# Mutational analysis of a minibinder against Enterocin A Immunity

Target, Enterocin A Immunity from Leuconostoc fallax: MNKKDTALFSAIDIAYNDPDVKDNADLARILLNSAKALENGVNRQTIKTKLNNAIVGYSLTHNMKLPAAIVKLHQIISPSAEFSRGIPAIGQWLSR

Starting design, a 93-residue minibinder: SKEIVTEEDVENAKIHLDVARENLEDLKSGEPEANLESAKKAVKVASLVLRGLMKMMKEGLVSEENREKLEEYRRELEEIKEEFIELKREVEN

This is the structural model for those sequences.
Amino acid sequence: MNKKDTALFSAIDIAYNDPDVKDNADLARILLNSAKALENGVNRQTIKTKLNNAIVGYSLTHNMKLPAAIVKLHQIISPSAEFSRGIPAIGQWLSR
Amino acid sequence: SKEIVTEEDVENAKIHLDVARENLEDLKSGEPEANLESAKKAVKVASLVLRGLMKMMKEGLVSEENREKLEEYRRELEEIKEEFIELKREVEN
């Protein structure tokens, strides 16, 4: 697991322990499975796609609103959330 | 009193737009977990979020600063919807 995956793992752990997320079994399960996938070497792009699918499912059943910890997790895994379109990759989303 | 649209509400809209666009990009790149159904739902959610916020904006419940953000997000949503229609046609054929 490289340094970028370590930063993503930490963000997943933070979201998993957030009270709003813990009250939702489906989100908690997806986060736990994402952490396991990272440990097993699953590509972070695949993990992002699964998280995004879970975000959509959660929103459809929760009045279109997301827990703050999920918003922050998405910002860490997704370059579009942290940077304007077309901005070259920099150290923030590459976390060393 | 009635709640005003917050910065968190606007950020929630931005995230749903980003999720929708990322679903479309994942489909185009062949990401294994990407599928048309999930992309369709993502575009639907983003549309519903922005529709609600645009309604609140017309009711005067959005600050001037957040109004500019929501108008930009509405334009982005229109682009995402157009891209989805094109991609849907390609995937189904």
């Amino acid at each position: 697991m490289n340094k970028k995956d370590t930063a993503l793992f930490s963000a997943i752990d933070i979201a998993y322990n957030d009270p709003d997320v813990k009250d939702n079994a489906d989100l908690a399960r997806i986060l736990l499975n994402s952490a396991k996938a990272l440990e097993n070497g699953v590509n972070r792009q695949t993990i992002k796609t699964k998280l995004n699918n879970a975000i959509v499912g959660y929103s459809l059943t929760h009045n279109m609103k997301l827990p703050a910890a999920i918003v922050k997790l998405h910002q860490i895994i997704s370059p579009s959330a942290e940077f304007s379109r077309g901005i070259p990759a920099i150290g923030q989303w590459l976390s060393r | 009193s009635k709640e005003i649209v917050t910065e968190e509400d606007v950020e929630n809209a931005k995230i749903h737009l980003d999720v929708a666009r990322e679903n479309l990009e994942d489909l185009k790149s062949g990401e294994p977990e990407a599928n048309l159904e999930s992309a369709k739902k993502a575009v639907k959610v983003a549309s519903l979020v922005l529709r609600g916020l645009m309604k609140m904006m017309k009711e005067g419940l959005v600050s001037e600063e957040n109004r500019e953000k929501l108008e930009e997000y509405r334009r982005e949503l229109e682009e995402i919807k157009e891209e989805f229609i094109e991609l849907k046609r390609e995937v189904e054929n």

The site is a mostly helical target surface, with polar residues such as Gln45, Thr49 and Asn53 alongside nonpolar ones such as Leu60, Met64, Leu66 and Val71. The binder meets it with its first two helices and the loop between them.

All structures and binding outcomes here come from computation, not from experiment. Each candidate is made from, and compared with, the incumbent, meaning the best design so far.

## 1. p.Glu8Leu

Glu8, in the binder's first helix, has no stable contact with the target. Its replacement by leucine is predicted to boost binding, and the candidate becomes the incumbent.

Leu8 packs against target Ala68, probably because a nonpolar side chain covers this methyl group better than a carboxylate does. Elsewhere, binder Asn23 gains a hydrogen bond to target Asn53, and binder Val45 meets target Val56.

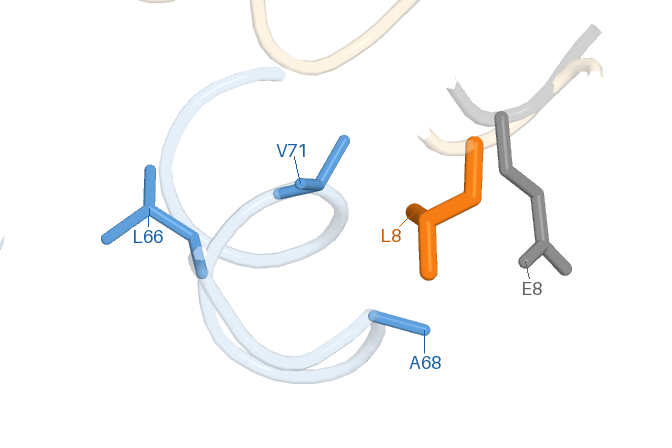
Site of p.Glu8Leu near target Leu66, Ala68 and Val71, with the old side chain gray, the new one orange and target residues blue. Here and below, any dashes link polar atoms that lie close in one sampled model; the text follows the consensus of the predictions, so the two can differ.

## 2. p.Leu8Tyr/p.Glu31Arg/p.Glu33Asp

Binder Leu8 rests on target Ala68. In the binder's loop, Glu31 touches target Gln45 and hydrogen-bonds to Thr46, while Glu33 lies against target Thr49 and Lys50 and bonds through its backbone to Asn53. The predicted effect is strongly negative.

Tyr8 trades its packing for a hydrogen bond to the backbone of target Leu66. Arg31 keeps only target Gln45, and the shorter Asp33 moves to Thr46. Both regions are disturbed, so no single mutation can be blamed.

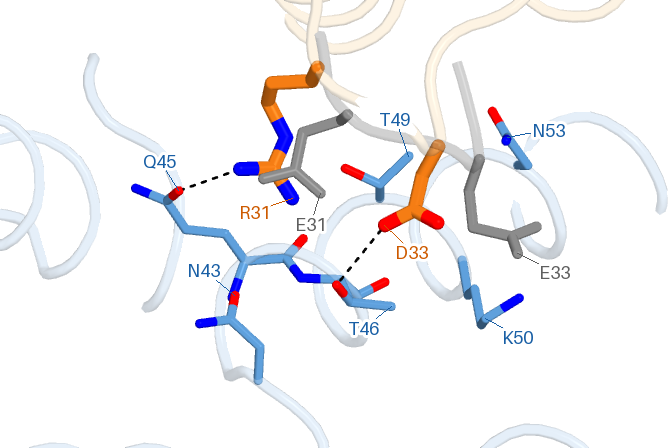
Sites of p.Glu31Arg/p.Glu33Asp with target Asn43, Gln45, Thr46, Thr49, Lys50 and Asn53.

## 3. p.Lys28Arg

Lys28, in the binder's first helix, makes no lasting target contact. Arginine here is predicted to be harmless, with essentially no change, and the incumbent stays.

Arg28 is equally uninvolved, as might be expected of a charge-preserving swap outside the interface.

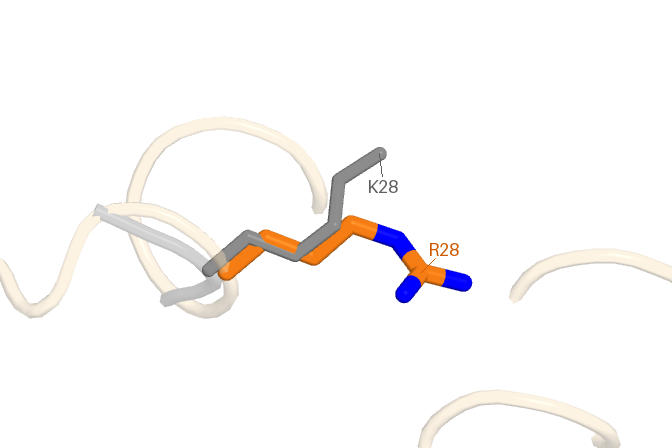
Site of p.Lys28Arg, with no target residue close enough to be drawn.

## 4. p.Ile15Leu/p.Asp26Phe/p.Lys28Arg

All three positions lie in the binder's first helix. Ile15 packs against target Val71 and His74, Asp26 hydrogen-bonds to target Gln45 and Thr49, and Lys28 has no steady partner. The combination is predicted to be helpful, and all three mutations pass into the new incumbent.

Leu15 reaches target Leu66 as well as Val71 and His74, and Phe26 lies on target Gln45 and Thr49. Binder Asp18 gains a hydrogen bond to target His74, while binder Glu22 exchanges its bond to that histidine for one to the Ser80 backbone. Arg28 made no difference alone, so improved nonpolar packing at 15, 26 or both is the likely source of the gain.

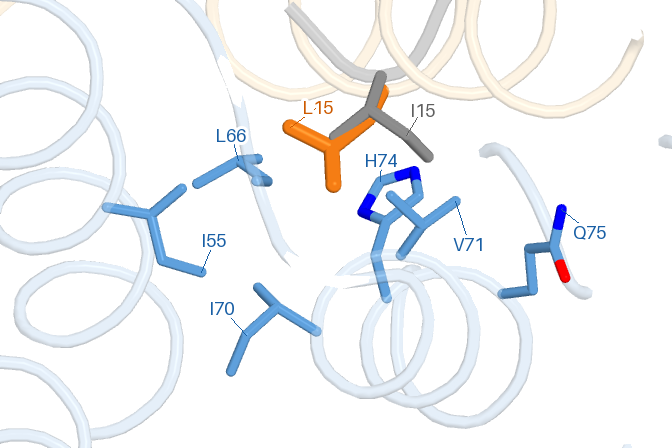
Site of p.Ile15Leu with target Ile55, Leu66, Ile70, Val71, His74 and Gln75.

## 5. p.Glu31Ile/p.Glu33Gln/p.Lys44Leu

Binder Glu31 now hydrogen-bonds to target Gln45 and Thr46, and Glu33 holds target Thr49, Lys50 and Asn53. Lys44, in the binder's second helix, only grazes target Leu60. These mutations are predicted to diminish binding.

Neither Ile31 nor Leu44 finds a stable partner, Gln33 bonds to target Thr46 and Thr49, and the binder shifts. Removing both loop carboxylates may loosen this end of the interface, although the individual effects are unresolved.

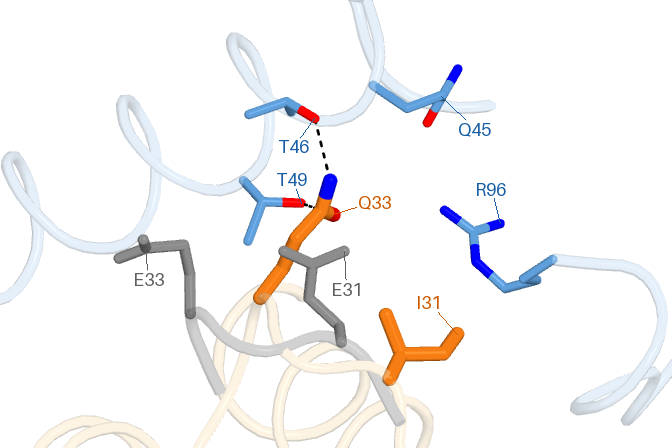
Sites of p.Glu31Ile/p.Glu33Gln with target Gln45, Thr46, Thr49 and Arg96, the old binder superimposed on the new pose.

## 6. p.Ser29Ala

Ser29, late in the binder's first helix, brushes target Gln45. The predicted effect is neutral, and the mutation is not retained.

Ala29 has no steady contact, and binder Glu31 loses its hydrogen bond to target Gln45. Neither that bond nor the serine hydroxyl appears essential.

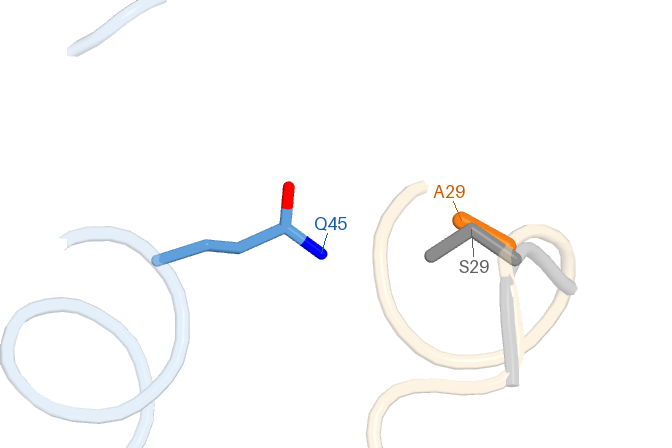
Site of p.Ser29Ala beside target Gln45.

## 7. p.Leu15Gln/p.Phe26Leu/p.Glu33Leu

Binder Leu15 sits against target Leu66, Val71 and His74, Phe26 against target Gln45 and Thr49, and Glu33 against target Thr49 and Lys50. Changing all three is predicted to be very harmful.

The binder can no longer be placed reliably, so new contacts cannot be assigned. A polar amide on the nonpolar patch is a plausible cause, but the smaller side chain at 26 and the lost charge at 33 could also contribute.

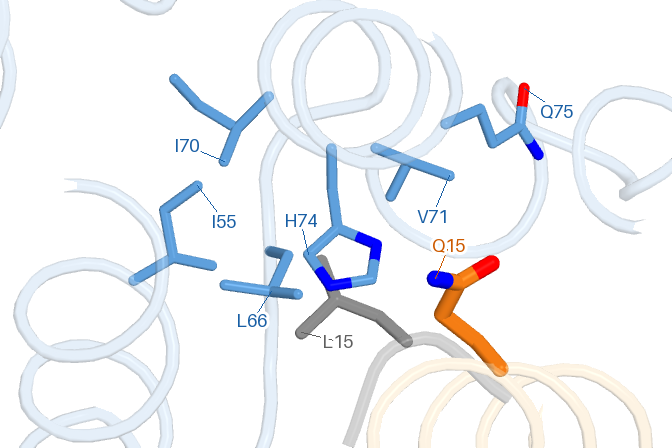
Site of p.Leu15Gln with target Ile55, Leu66, Ile70, Val71, His74 and Gln75.

## 8. p.Arg21Tyr

Arg21, in the binder's first helix, makes marginal contact with target Ser80. With tyrosine, the predicted effect is negative.

Tyr21 packs on target Trp93 and the pose shifts. Binder Asp18 leaves target Ser80, and binder Glu22 loses hydrogen bonds to target Ser78 and the Ser80 backbone. The aromatic contact seems not to repay these losses.

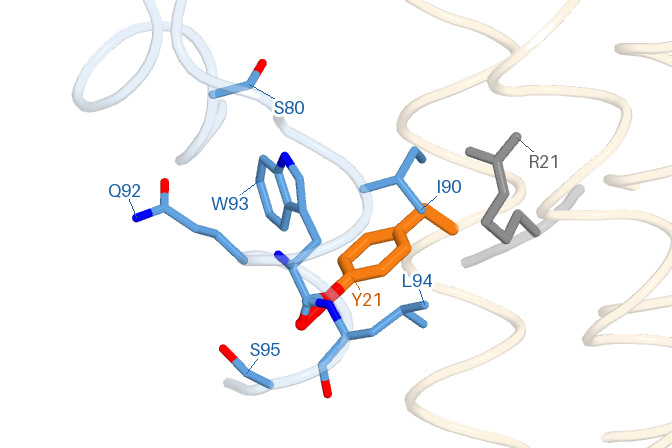
Site of p.Arg21Tyr with target Ser80, Ile90, Gln92, Trp93, Leu94 and Ser95.

## 9. p.Glu33Gly

Binder Glu33 packs along target Thr49 and Lys50, with its backbone bonded to Asn53. Glycine is predicted to diminish binding.

Gly33 keeps none of these contacts, and binder Glu22 releases target Ser78 and Ser80. Since even the backbone bond goes, the glutamate probably helps position the loop, which glycine would make more flexible.

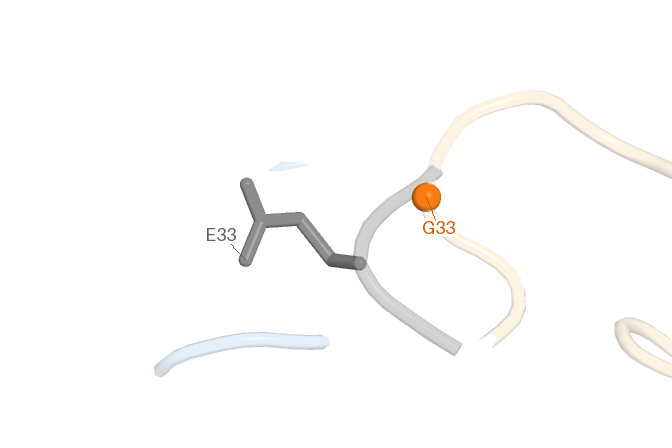
Site of p.Glu33Gly, the old binder superimposed on the new pose, with no target residue near enough to be drawn.

## 10. p.Asp18Glu/p.Asn23Asp/p.Phe26Tyr

Along the binder's first helix, Asp18 bonds to target His74 and touches Ser80, Asn23 bonds to target Asn53, and Phe26 covers target Gln45 and Thr49. Together, the mutations are predicted to be harmful.

Glu18 and Tyr26 keep their predecessors' partners, but Asp23 only skims target Thr49 and Asn53. Binder Glu31 also loses its bonds to target Gln45 and Thr46. Aspartate lacks asparagine's side-chain donor, which may matter, though this mutation is not tested alone.

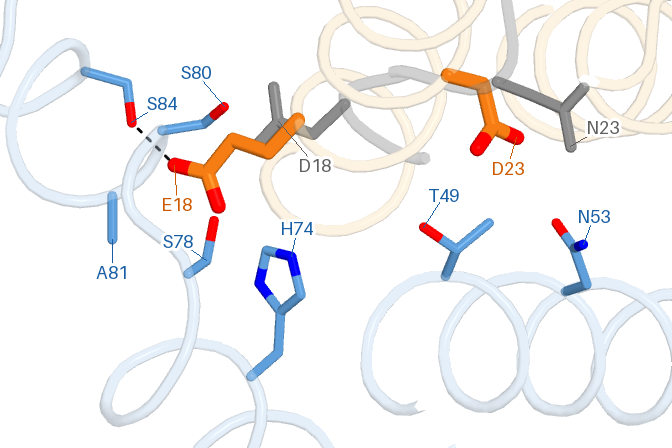
Sites of p.Asp18Glu/p.Asn23Asp with target Thr49, Asn53, His74, Ser78, Ser80, Ala81 and Ser84.

## 11. p.Leu15Ile/p.Asn23Gln/p.Glu31Gln

Binder Leu15 contacts target Leu66, Val71 and His74, Asn23 bonds to target Asn53, and Glu31 bonds to target Gln45 and Thr46. This candidate is predicted to diminish binding sharply.

Ile15 keeps the same partners and Gln23 adds a bond to target Asn52, but Gln31 retains only glancing contacts. Binder Asp18 loses its bond to target His74, and binder Phe26 leaves target Gln45. Several small mismatches may be adding up.

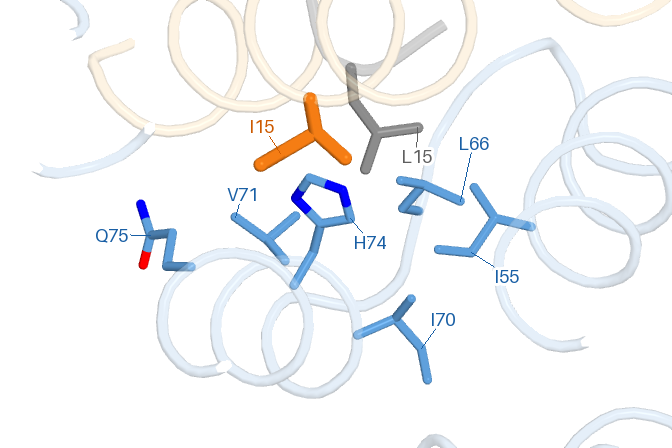
Site of p.Leu15Ile with target Ile55, Leu66, Ile70, Val71, His74 and Gln75.

## 12. p.Glu3Arg

Glu3, in a loop at the binder's N-terminus, has no persistent target contact. Reversing its charge is predicted to be harmful.

Arg3 also lacks a partner, yet binder Asp18 and Glu22 lose their hold on target Ser80. Repulsion from nearby target Lys65 is conceivable, but the local contacts do not explain the result.

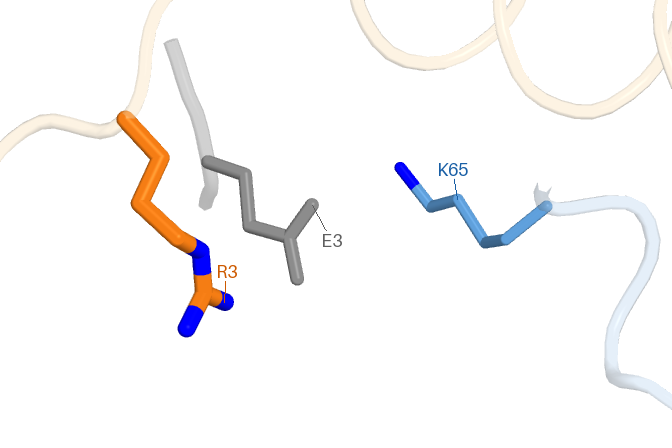
Site of p.Glu3Arg near target Lys65.

## 13. p.Leu15Arg

Binder Leu15 occupies the patch formed by target Leu66, Val71 and His74. For arginine, the predicted effect is strongly negative.

The binder adopts a different pose, with Arg15 bonded to the backbone of target Leu66 and lying on Ala68 and Val71. The original arrangement probably cannot accommodate a long, charged side chain on this largely nonpolar surface.

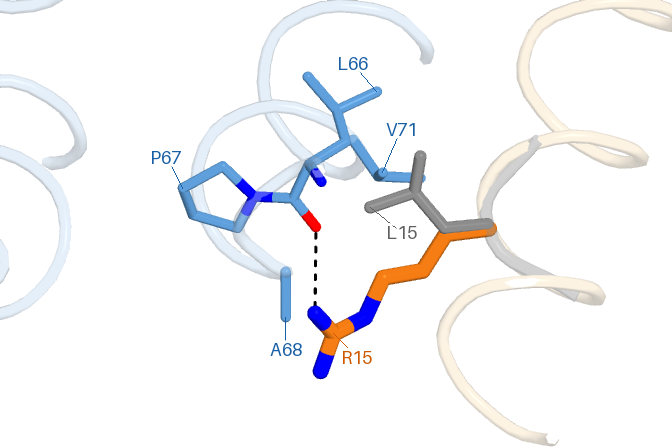
Site of p.Leu15Arg with target Leu66, Pro67, Ala68 and Val71, the old binder superimposed on the new pose.

## 14. p.Leu15Phe

The same binder leucine, packed against target Leu66, Val71 and His74, is replaced by phenylalanine. A large drop in binding is predicted.

Phe15 reaches target Ile55 and keeps Leu66 and His74, but loses Val71. Binder Glu22 no longer bonds to target Ser78 or Ser80. Hydrophobicity alone appears insufficient, as the rigid ring may be too bulky for the helix to seat as before.

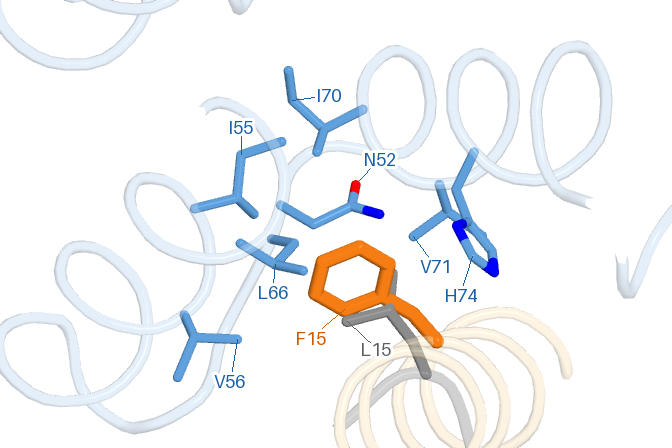
Site of p.Leu15Phe with target Asn52, Ile55, Val56, Leu66, Ile70, Val71 and His74.

## 15. p.Glu22Tyr/p.Glu31His/p.Leu48Phe

Binder Glu22 hydrogen-bonds to target Asn52, Ser78 and Ser80, and Glu31 to target Gln45 and Thr46. Leu48, in the binder's second helix, rests on target Met64. The set is predicted to be highly harmful.

Tyr22 gives up the polar network to pack on target Trp93, His31 has no steady partner, and Phe48 stays on target Met64. The loss of both carboxylate anchors is the likeliest explanation, though their shares cannot be separated.

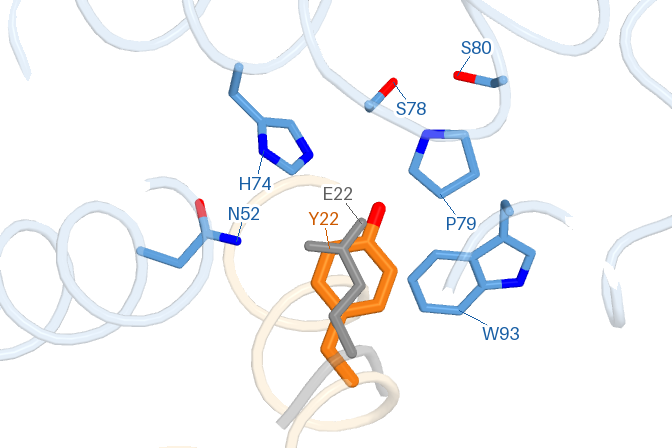
Site of p.Glu22Tyr with target Asn52, His74, Ser78, Pro79, Ser80 and Trp93.

## 16. p.Glu31Gln

Binder Glu31 bonds to target Gln45 and Thr46 and packs on Thr46 and Thr49. Glutamine, here as the only change, is predicted to diminish binding.

Gln31 makes no stable contact, and the binder's contacts with target Ser78 and Ser80 thin out. Because the two side chains are similar in size, the carboxylate's charge or stronger hydrogen-bond acceptance probably matters. This mutation may account for part of the larger loss in candidate 11.

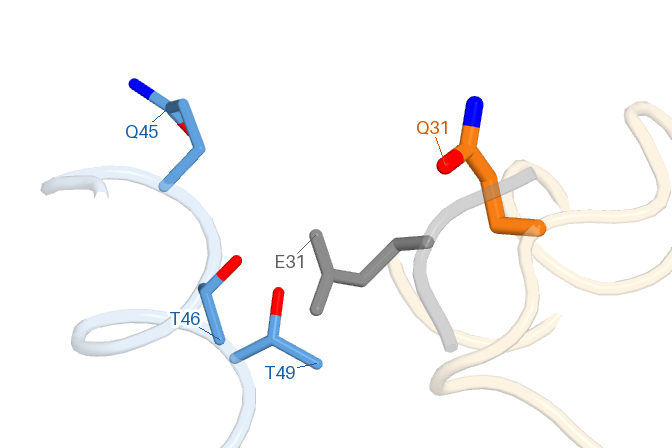
Site of p.Glu31Gln with target Gln45, Thr46 and Thr49.

## 17. p.Leu8Asn

In the incumbent, binder Leu8 packs against target Ala68 and Val71. The predicted effect of asparagine is negative.

Asn8 stays on target Ala68 and bonds to the Leu66 backbone but leaves Val71, while binder Asp18 and Glu22 lose target Ser80. As in candidate 1, nonpolar packing seems to serve this position better than a polar group.

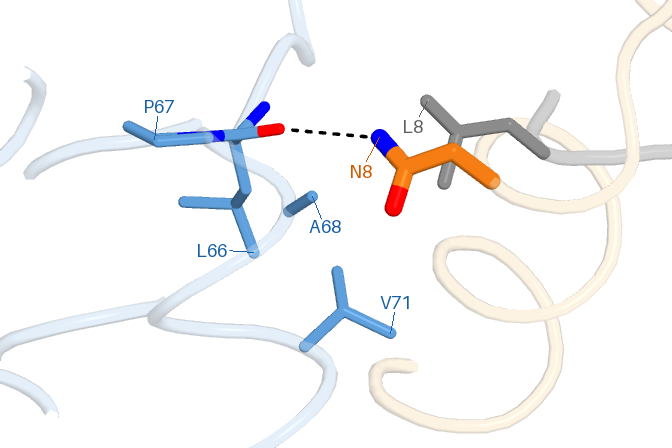
Site of p.Leu8Asn with target Leu66, Pro67, Ala68 and Val71.

## Final design

Candidate 4 is the best overall, carrying p.Glu8Leu/p.Ile15Leu/p.Asp26Phe/p.Lys28Arg. It is predicted to bind far better than the starting design, and its interface is modelled with confidence.

Final sequence: SKEIVTELDVENAKLHLDVARENLEFLRSGEPEANLESAKKAVKVASLVLRGLMKMMKEGLVSEENREKLEEYRRELEEIKEEFIELKREVEN

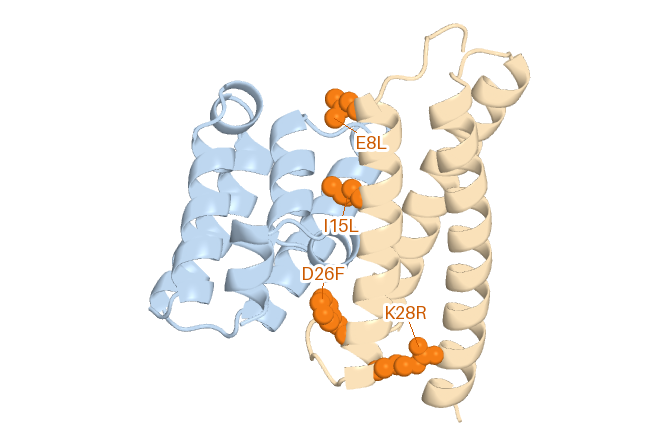
The whole final complex, with the target pale blue, the binder pale orange and side chains that differ from the start shown as orange spheres.

## What the target wants from a binder

The predictions favor medium-sized aliphatic side chains on the target's Leu66, Ala68 and Val71 patch, with leucine at binder positions 8 and 15. Phe26 over target Gln45 and Thr49 belongs to the best design, although its contribution is not isolated. In the second helix, binder Lys41 and Val45 cover target Val56 and Leu60, and binder Leu48 and Val49 cover target Met64, but these positions are little explored.

The polar surface favors well-placed hydrogen-bonding groups. Binder Asp18 pairs with target His74, Glu22 with target Asn52, Ser78 and Ser80, and Asn23 with target Asn53. Binder Asn12 and His16 bond to the target's Met64 backbone and Ser59, respectively. In the binder's loop, glutamates are preferred at 31 and 33, facing target Gln45, Thr46, Thr49 and Lys50.

The predictions disfavor polar residues at binder position 8, arginine or phenylalanine at 15, tyrosine at 21, arginine at 3 and removal of either loop glutamate. Conservative changes at 28 and 29 are tolerated. Many weaker candidates lose bonds between binder Glu22 and target Ser80 even when mutated far away, so a new local contact should be judged by what happens across the whole interface.